Interviewer: The target is the heavy metal-binding protein HIP from Ostreidae: MSKDLPANVATPHHVLIFDAVRTNIGNAYHSSTGVFIAPETGVYVFIWSFMNGAGAYHSTQLMVNTAEWGIVHAHSSSASFMQSTGVVVVYVNKGNDVFVKTSDSSNGIVISNMYGKTMFAGWKLH

The starting minibinder is: SKEEENMRRILINLIRIIAAMQGKEDEIDLEELRNMSVDELIEYAAERFGAFFVLPEDPKGMITLEDLKAFAKAFGLEKFMDDDN

Computed backbone of the complex, before any changes:
Amino acid sequence: MSKDLPANVATPHHVLIFDAVRTNIGNAYHSSTGVFIAPETGVYVFIWSFMNGAGAYHSTQLMVNTAEWGIVHAHSSSASFMQSTGVVVVYVNKGNDVFVKTSDSSNGIVISNMYGKTMFAGWKLH
Amino acid sequence: SKEEENMRRILINLIRIIAAMQGKEDEIDLEELRNMSVDELIEYAAERFGAFFVLPEDPKGMITLEDLKAFAKAFGLEKFMDDDN
């Protein structure tokens, strides 16, 4: 992400948009919507990483269309930032939407600064 | 810069892990990868292994080498990690 996601935006059920794209070869990730559109059917590995601000907590989920496939919860102390990384191995059909969203348990700032570690990546196993 | 070099190191190790997951570990030439820029490494991963990366411009947005080691261990692939500081 190109900027911190402020607390009033990092609310439940918000799609995380990884809009600070250094490279997006193949154009499968749509930075305007935050959606990866699968170019081929297969089993994929997806990795997403994010940082909570002090006192923030977020549950984030990897979505394939409307199906929830993975969840990562992170709760930062009032004095520290917390990095969290999710990994999912999932079967995806060509044309399915894959994206990361916050879930019901989300509050506070998502960091994207000198300590911020936000990424989204994936590859097909087979 | 130090940040860019760290990003290259993380990407090289990630590429090795991806290749191993696809049964293509023998296609890796580490010396070739070590001579690539960040952008070349990302393009290489996409061309050879079909990997996509949505990375921030700030290199500190990468996963840490520690997180990558934990990921590799979970898949039994830690032998493909190269921590050459």
């Amino acid at each position: 992400m190109s900027k911190d996601l402020p607390a009033n935006v990092a609310t439940p059920h918000h799609v995380l948009i990884f809009d600070a794209v250094r490279t997006n070869i193949g154009n499968a990730y749509h930075s305007s919507t935050g959606v990866f559109i699968a170019p081929e059917t297969g089993v994929y590995v997806f990795i997403w990483s994010f940082m909570n601000g002090a006192g923030a907590y977020h549950s984030t989920q990897l979505m394939v269309n409307t199906a929830e496939w993975g969840i990562v919860h992170a709760h930062s102390s009032s004095a520290s930032f917390m990095q969290s990384t999710g990994v999912v191995v999932v079967y995806v059909n060509k044309g399915n939407d894959v994206f990361v969203k916050t879930s019901d348990s989300s509050n506070g700032i998502v960091i994207s600064n000198m300590y911020g570690k936000t990424m989204f990546a994936g590859w097909k196993l087979h | 810069s130090k940040e860019e070099e760290n990003m290259r190191r993380i990407l090289i190790n990630l590429i090795r892990i991806i290749a191993a997951m696809q049964g293509k570990e023998d296609e890796i030439d580490l010396e070739e990868l070590r001579n690539m820029s960040v952008d070349e490494l990302i393009e290489y991963a996409a061309e050879r292994f079909g990997a996509f990366f949505v990375l921030p411009e700030d290199p500190k947005g990468m996963i840490t080498l520690e997180d990558l080691k934990a990921f590799a261990k979970a898949f039994g692939l830690e032998k493909f990690m190269d921590d050459d500081n």

All structures and binding effects here are computed, not measured, and may be mistaken.

The first round is L55A. What happens?

Designer: It is predicted to weaken binding. Leu55, on the binder's strand, rests against the target's Met119, and with alanine the complex has no reliable placement. The methyl group probably reaches too little of that methionine. The starting design remains the incumbent.

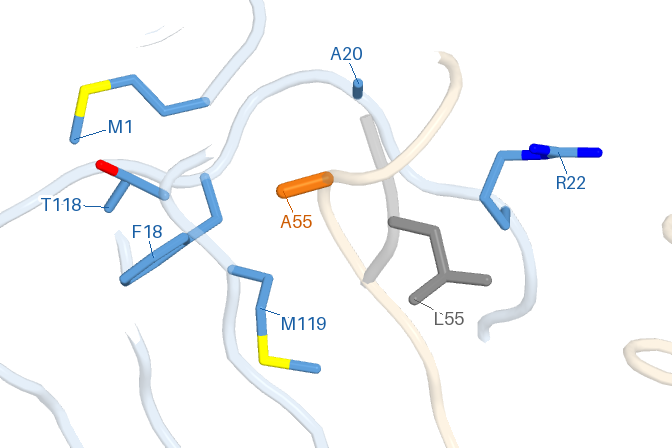
L55A near target Arg22 and Met119, with the old side chain gray, the new one orange and target residues blue. Throughout, dashed lines are the polar contacts of just the one model drawn; only those that persist from model to model count as bonds in the text.

Interviewer: What about I18Y, in the binder's first helix?

Designer: Predicted binding is weaker. Ile18 lies against the target's Trp123, and the tyrosine variant finds no dependable pose. A long ring with a polar tip may not fit where the compact hydrocarbon does.

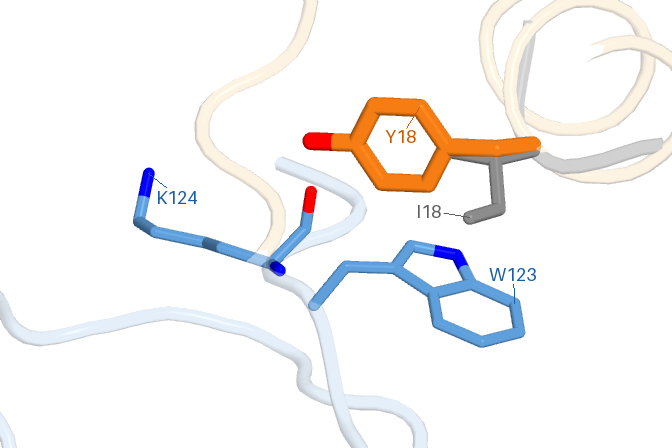
I18Y beside target Trp123 and Lys124.

Interviewer: And P56L, in the loop after the strand?

Designer: Computed binding goes down. Pro56 only grazes the target's Ala20, Arg22 and Thr118, yet leucine leaves the docking uncertain. Such light contact explains little, so I suspect proline's ring matters by restraining the backbone.

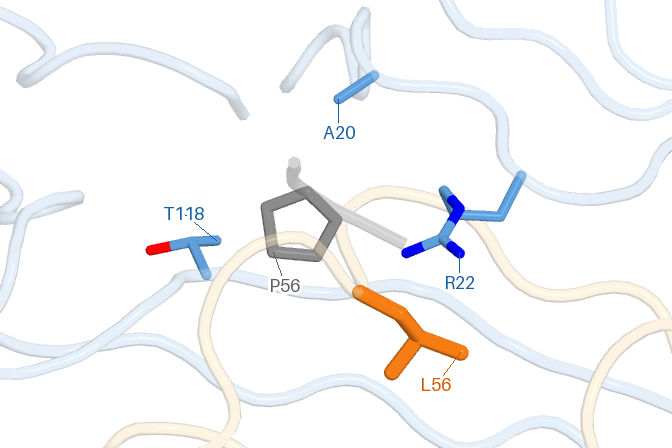
P56L with target Ala20, Arg22 and Thr118.

Interviewer: Further along that loop, what does D58S do?

Designer: It is predicted to strengthen binding, and this becomes the incumbent. Asp58 just brushes the target's Asn113 and Met114, and serine holds no lasting contact. The gains appear in the binder's third helix: Glu43 and Ala46 meet target Asn24, and Glu43 hydrogen-bonds to the backbone of target Ile25. A smaller, neutral side chain may let the binder settle differently, though the link is indirect.

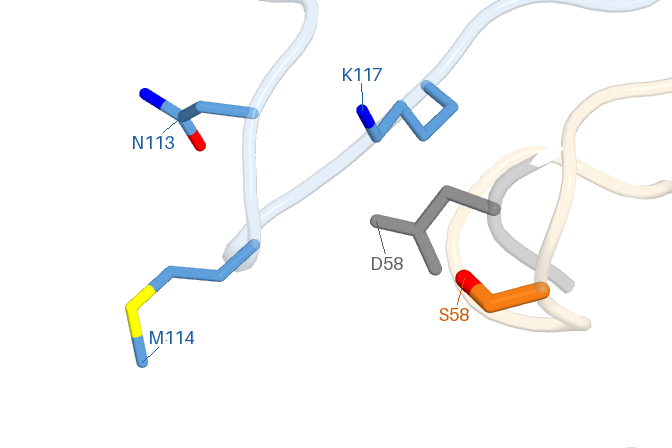
D58S near target Asn113, Met114 and Lys117.

Interviewer: How does P56A fare on that design?

Designer: It is predicted to bind much worse. In the incumbent, Pro56 leans on the target's Lys117, while the alanine variant cannot be placed with confidence. Like leucine, alanine frees the backbone, and it also offers less surface for contact.

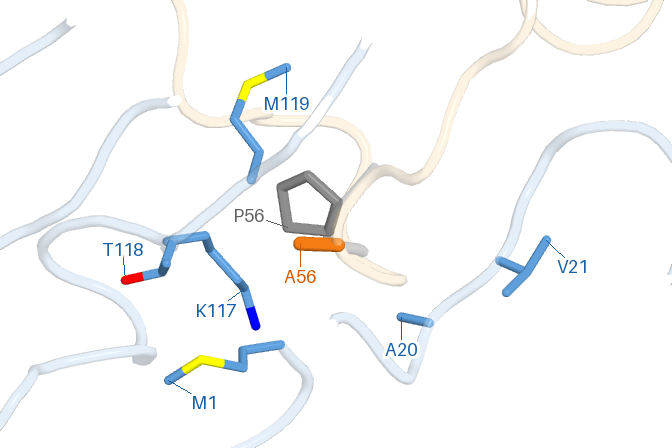
P56A with target Lys117, Thr118 and Met119.

Interviewer: Next is E4D, near the start of the binder's first helix.

Designer: Predicted binding is about the same. Glu4 forms a salt bridge with the target's Arg22, and aspartate keeps it despite being a carbon shorter. Either acid seems to serve, and the incumbent keeps glutamate.

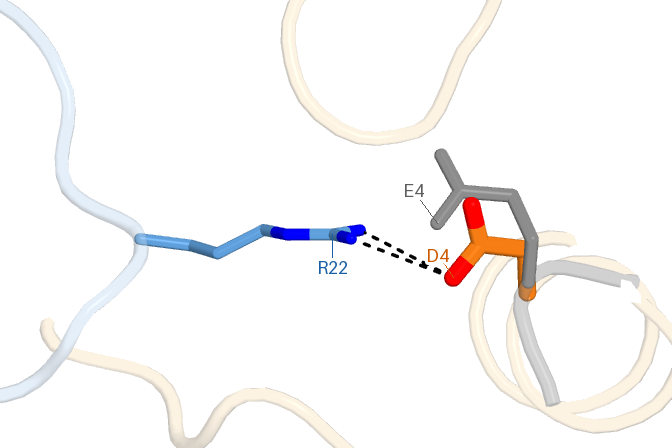
E4D beside target Arg22.

Interviewer: What comes of L55Y?

Designer: Computed binding falls sharply. Leu55 now touches the target's Arg22 as well as Met119, and makes a backbone hydrogen bond with Arg22. Tyrosine yields no trustworthy complex, perhaps because its rigid ring crowds these neighbours and disturbs the backbone pairing.

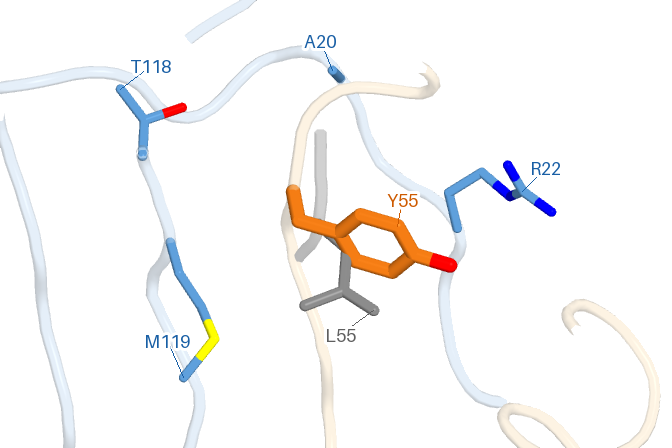
L55Y with target Arg22, Thr118 and Met119.

Interviewer: And M21L, back in the first helix?

Designer: That swap is predicted to weaken binding greatly. The binder's Met21 lies against target Trp123 and Leu125, and with leucine no clear binding mode emerges. Both are hydrophobic, so shape is the likely issue: methionine is slender and flexible, while leucine is shorter and forked.

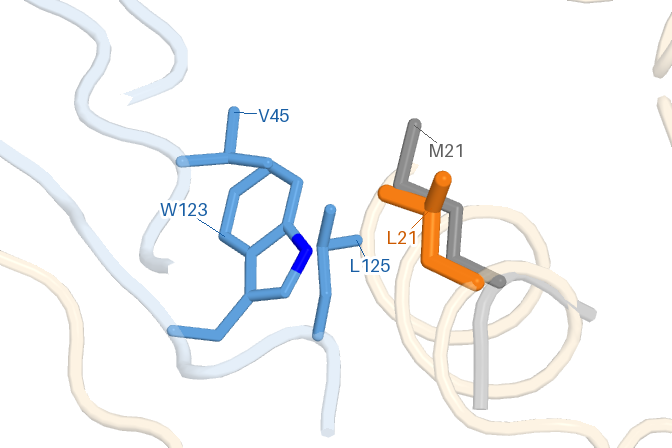
M21L, laid onto the earlier design's pose, with target Val45, Trp123 and Leu125.

Interviewer: What does F53P do in the binder's strand?

Designer: Predicted binding is far weaker. Phe53 contacts the target's Ala121, and its backbone hydrogen-bonds to target Thr23 and Asn24. The proline variant has no convincing pose. Proline lacks an amide hydrogen and tends to disrupt strands, so the backbone bonding may suffer along with the loss of the aromatic ring.

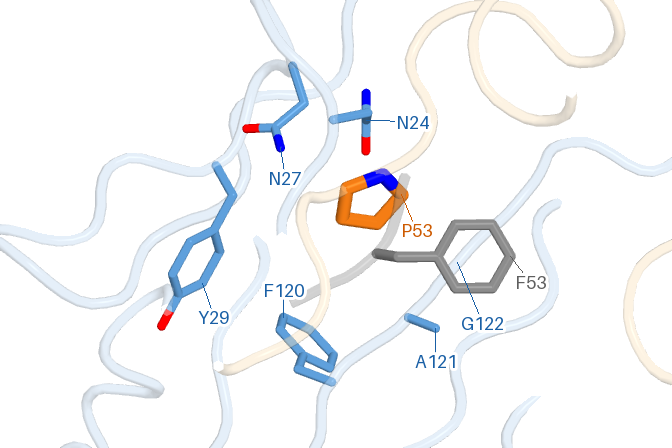
F53P, laid onto the earlier design's pose, with target Asn24, Phe120, Ala121 and Gly122.

Interviewer: How about L55F?

Designer: It too is predicted to bind much worse. Leucine's contacts with target Arg22 and Met119 give way to an uncertain placement. Phenylalanine has no hydroxyl, so that group alone is unlikely to explain the tyrosine result. With alanine also unfavorable, the site seems to prefer a medium-sized aliphatic side chain.

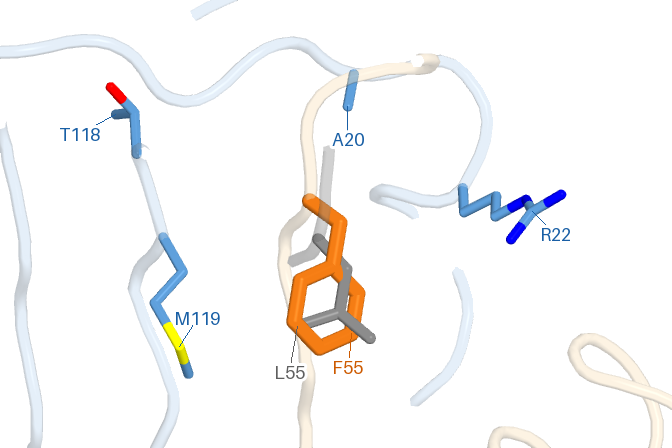
L55F with target Arg22, Thr118 and Met119.

Interviewer: Now F71M, in the binder's fourth helix.

Designer: Computed binding goes up, and the new incumbent carries D58S+F71M. Phe71 touches the target's Val45, Ile47, Val87 and Trp123, whereas methionine keeps only Val87 and Trp123. The contacts alone don't explain the gain. A flexible chain may sit on this hydrophobic patch with less strain than a ring.

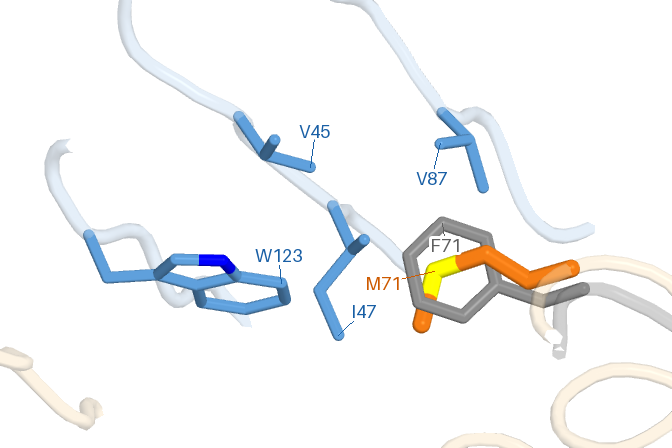
F71M with target Val45, Ile47, Val87 and Trp123.

Interviewer: What is the result of V54M, in the strand?

Designer: The design is predicted to bind worse. Val54 nestles against the target's Phe18, Ala20, Tyr29 and Phe120, pairing its backbone with Phe120. Methionine keeps the aromatic contacts and the pairing but trades Ala20 for target Val21 and Asn24. Other contacts shift, and although some are gained, binder Glu4 and Val38 both lose target Arg22. The longer chain may push the binder out of position, and valine's branched shape generally suits strands.

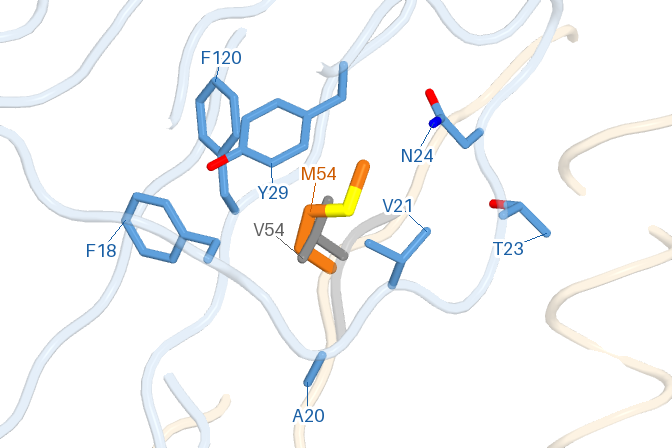
V54M with target Phe18, Ala20, Tyr29 and Phe120.

Interviewer: And E43R, a charge reversal in the third helix?

Designer: Computed binding hardly moves, so the incumbent stands. Glu43 touches the target's Asn24 and Ile25 and hydrogen-bonds to the Ile25 backbone. Arginine retains only the side-on contact with Ile25, and binder Phe53 loses its bond to target Asn24. Neither these bonds nor the sign of the charge seems decisive.

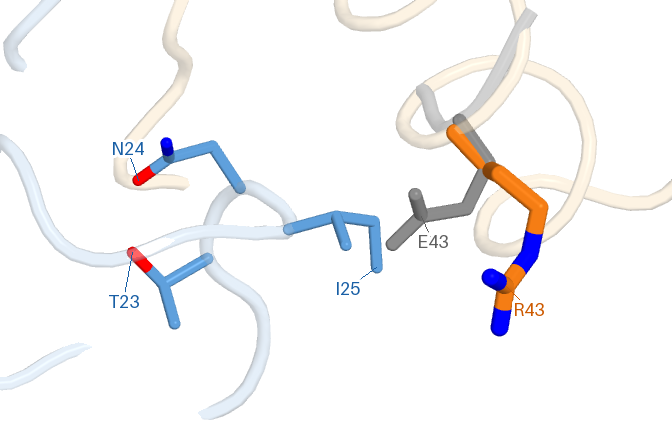
E43R near target Thr23, Asn24 and Ile25.

Interviewer: What about the same reversal at position 4, E4R?

Designer: Here predicted binding is weaker. The salt bridge to the target's Arg22 disappears, and the new arginine finds no stable partner. Binder Val38 also loses Arg22, amid other contacts gained and lost. Since aspartate is tolerated, the negative charge probably matters, and arginine would put like charges together.

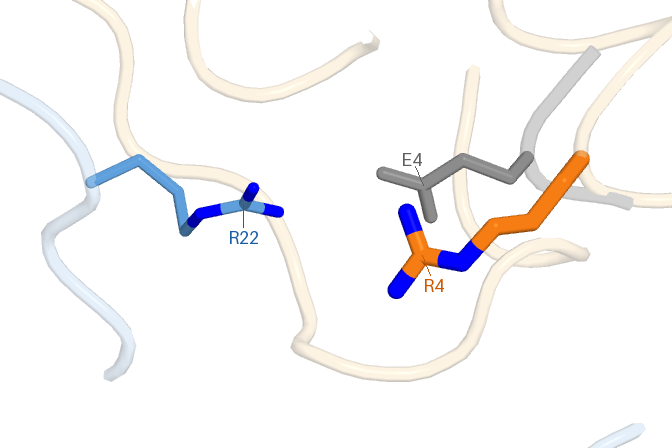
E4R beside target Arg22.

Interviewer: How does P56R turn out?

Designer: It is predicted to weaken binding. In place of proline's contact with target Lys117, arginine hydrogen-bonds to target Ser112 and the Met1 backbone, and its own backbone pairs with target Thr118. Binder Lys60 picks up Lys117, but binder Met62 loses its backbone bond to target Gln83. As with leucine and alanine, losing proline's rigidity may be the cost, and the new bonds apparently don't repay it.

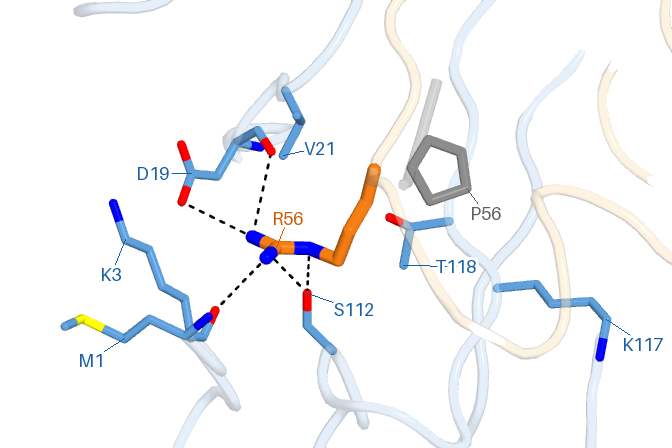
P56R with target Met1, Ser112, Lys117 and Thr118.

Interviewer: And V38Y, in the third helix?

Designer: Computed binding drops. Valine and tyrosine both lie against the target's Arg22, but with tyrosine the salt bridge from binder Glu4 is lost, as is the bond from binder Glu43 to target Ile25. Hydrophobic contacts gained elsewhere don't appear to compensate. The ring may crowd Arg22 away from its acidic partner.

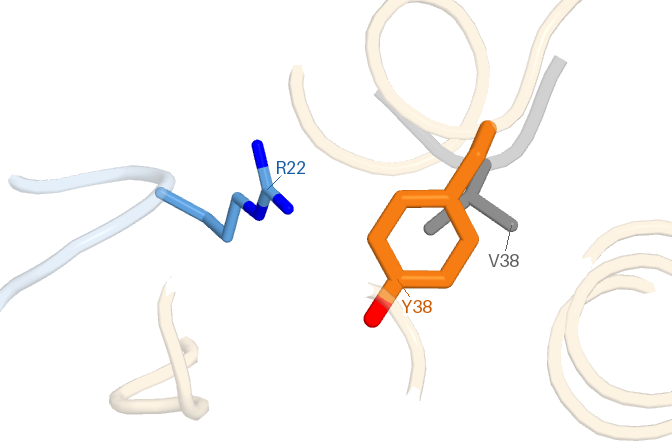
V38Y beside target Arg22.

Interviewer: What does A51H do, just before the binder's strand?

Designer: Predicted binding becomes much weaker. Ala51 only skims the target's Asn24, Gly122 and Trp123, and histidine leaves the complex without a reliable arrangement. There may be little room for a ring here, since neighbouring binder Phe52 pairs its backbone with target Gly122.

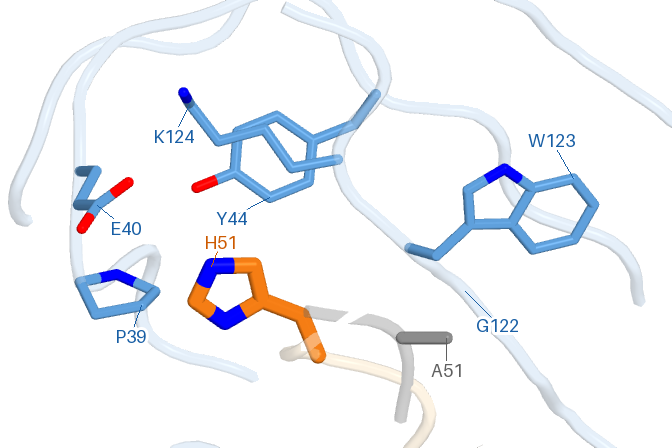
A51H with target Gly122, Trp123 and Lys124.

Interviewer: And A46E, in the third helix?

Designer: Predicted binding is essentially unchanged, and the swap is not kept. Glutamate touches the target's Asn24 just as alanine does, while binder Glu43 loses its bond to target Ile25. This polar edge seems to accept a larger, charged side chain without rewarding it.

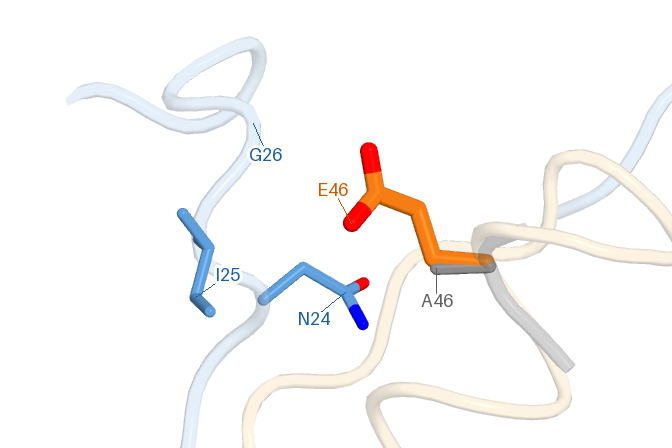
A46E near target Asn24, Ile25 and Gly26.

Interviewer: What about K60E, in the loop after the strand?

Designer: It is predicted to bind better and becomes the incumbent. Lys60 makes only glancing contact with the target loop region from Met114 to Lys117. Glutamate lies against target Lys117 and forms a salt bridge with it, although binder Ile42 loses contact with target Arg22. Turning a likely repulsion into an attraction plausibly explains the gain.

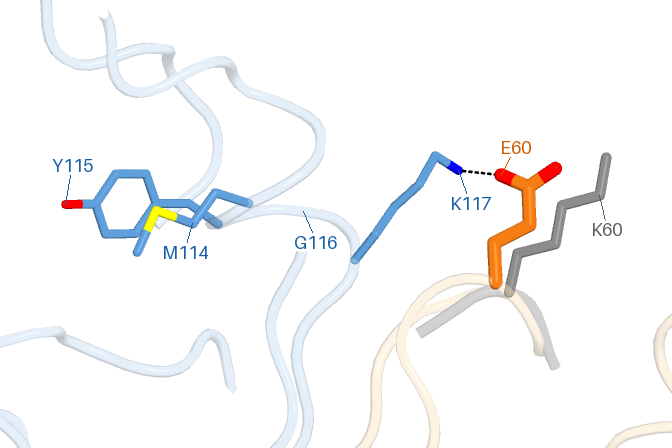
K60E with target Met114, Tyr115, Gly116 and Lys117.

Interviewer: Which design is best overall?

Designer: The one carrying D58S+K60E+F71M, which is predicted to bind far better than the start. In it, Ser58 also hydrogen-bonds to target Lys117. Its sequence is: SKEEENMRRILINLIRIIAAMQGKEDEIDLEELRNMSVDELIEYAAERFGAFFVLPESPEGMITLEDLKAMAKAFGLEKFMDDDN

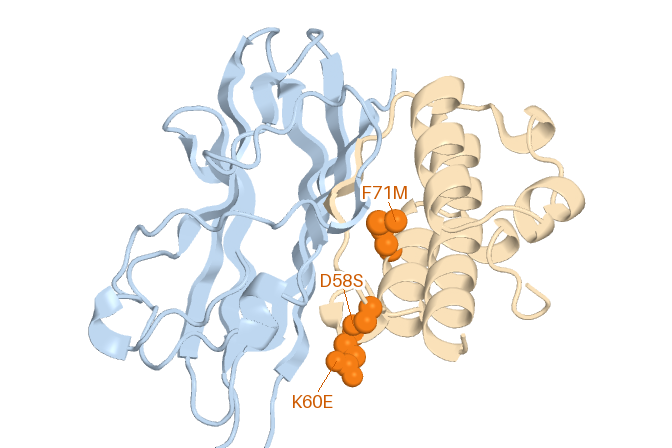
The whole final complex, with the target pale blue, the binder pale orange and the side chains that differ from the start as orange spheres.

Interviewer: So what does this target want from a binder?

Designer: The predictions favor a strand at binder positions 52 to 55 that bonds through its backbone to target Phe120 and Gly122 and to the stretch from Arg22 to Asn24. They favor keeping Phe52 and Phe53, a compact valine at 54 and leucine at 55, with a small residue at 51 and proline at 56.

Around target Trp123, they favor hydrophobic side chains of the right shape: isoleucine at binder position 18 and methionine at 21 and 71. Acids at binder positions 4 and 60 suit target Arg22 and Lys117, and serine is preferred to aspartate at 58. Positions 43 and 46 look more forgiving.

The predictions argue against aromatic rings at binder positions 18, 38, 51 and 55, leucine at 21, proline within the strand or its removal at 56, and positive charges facing the target's Arg22 or Lys117.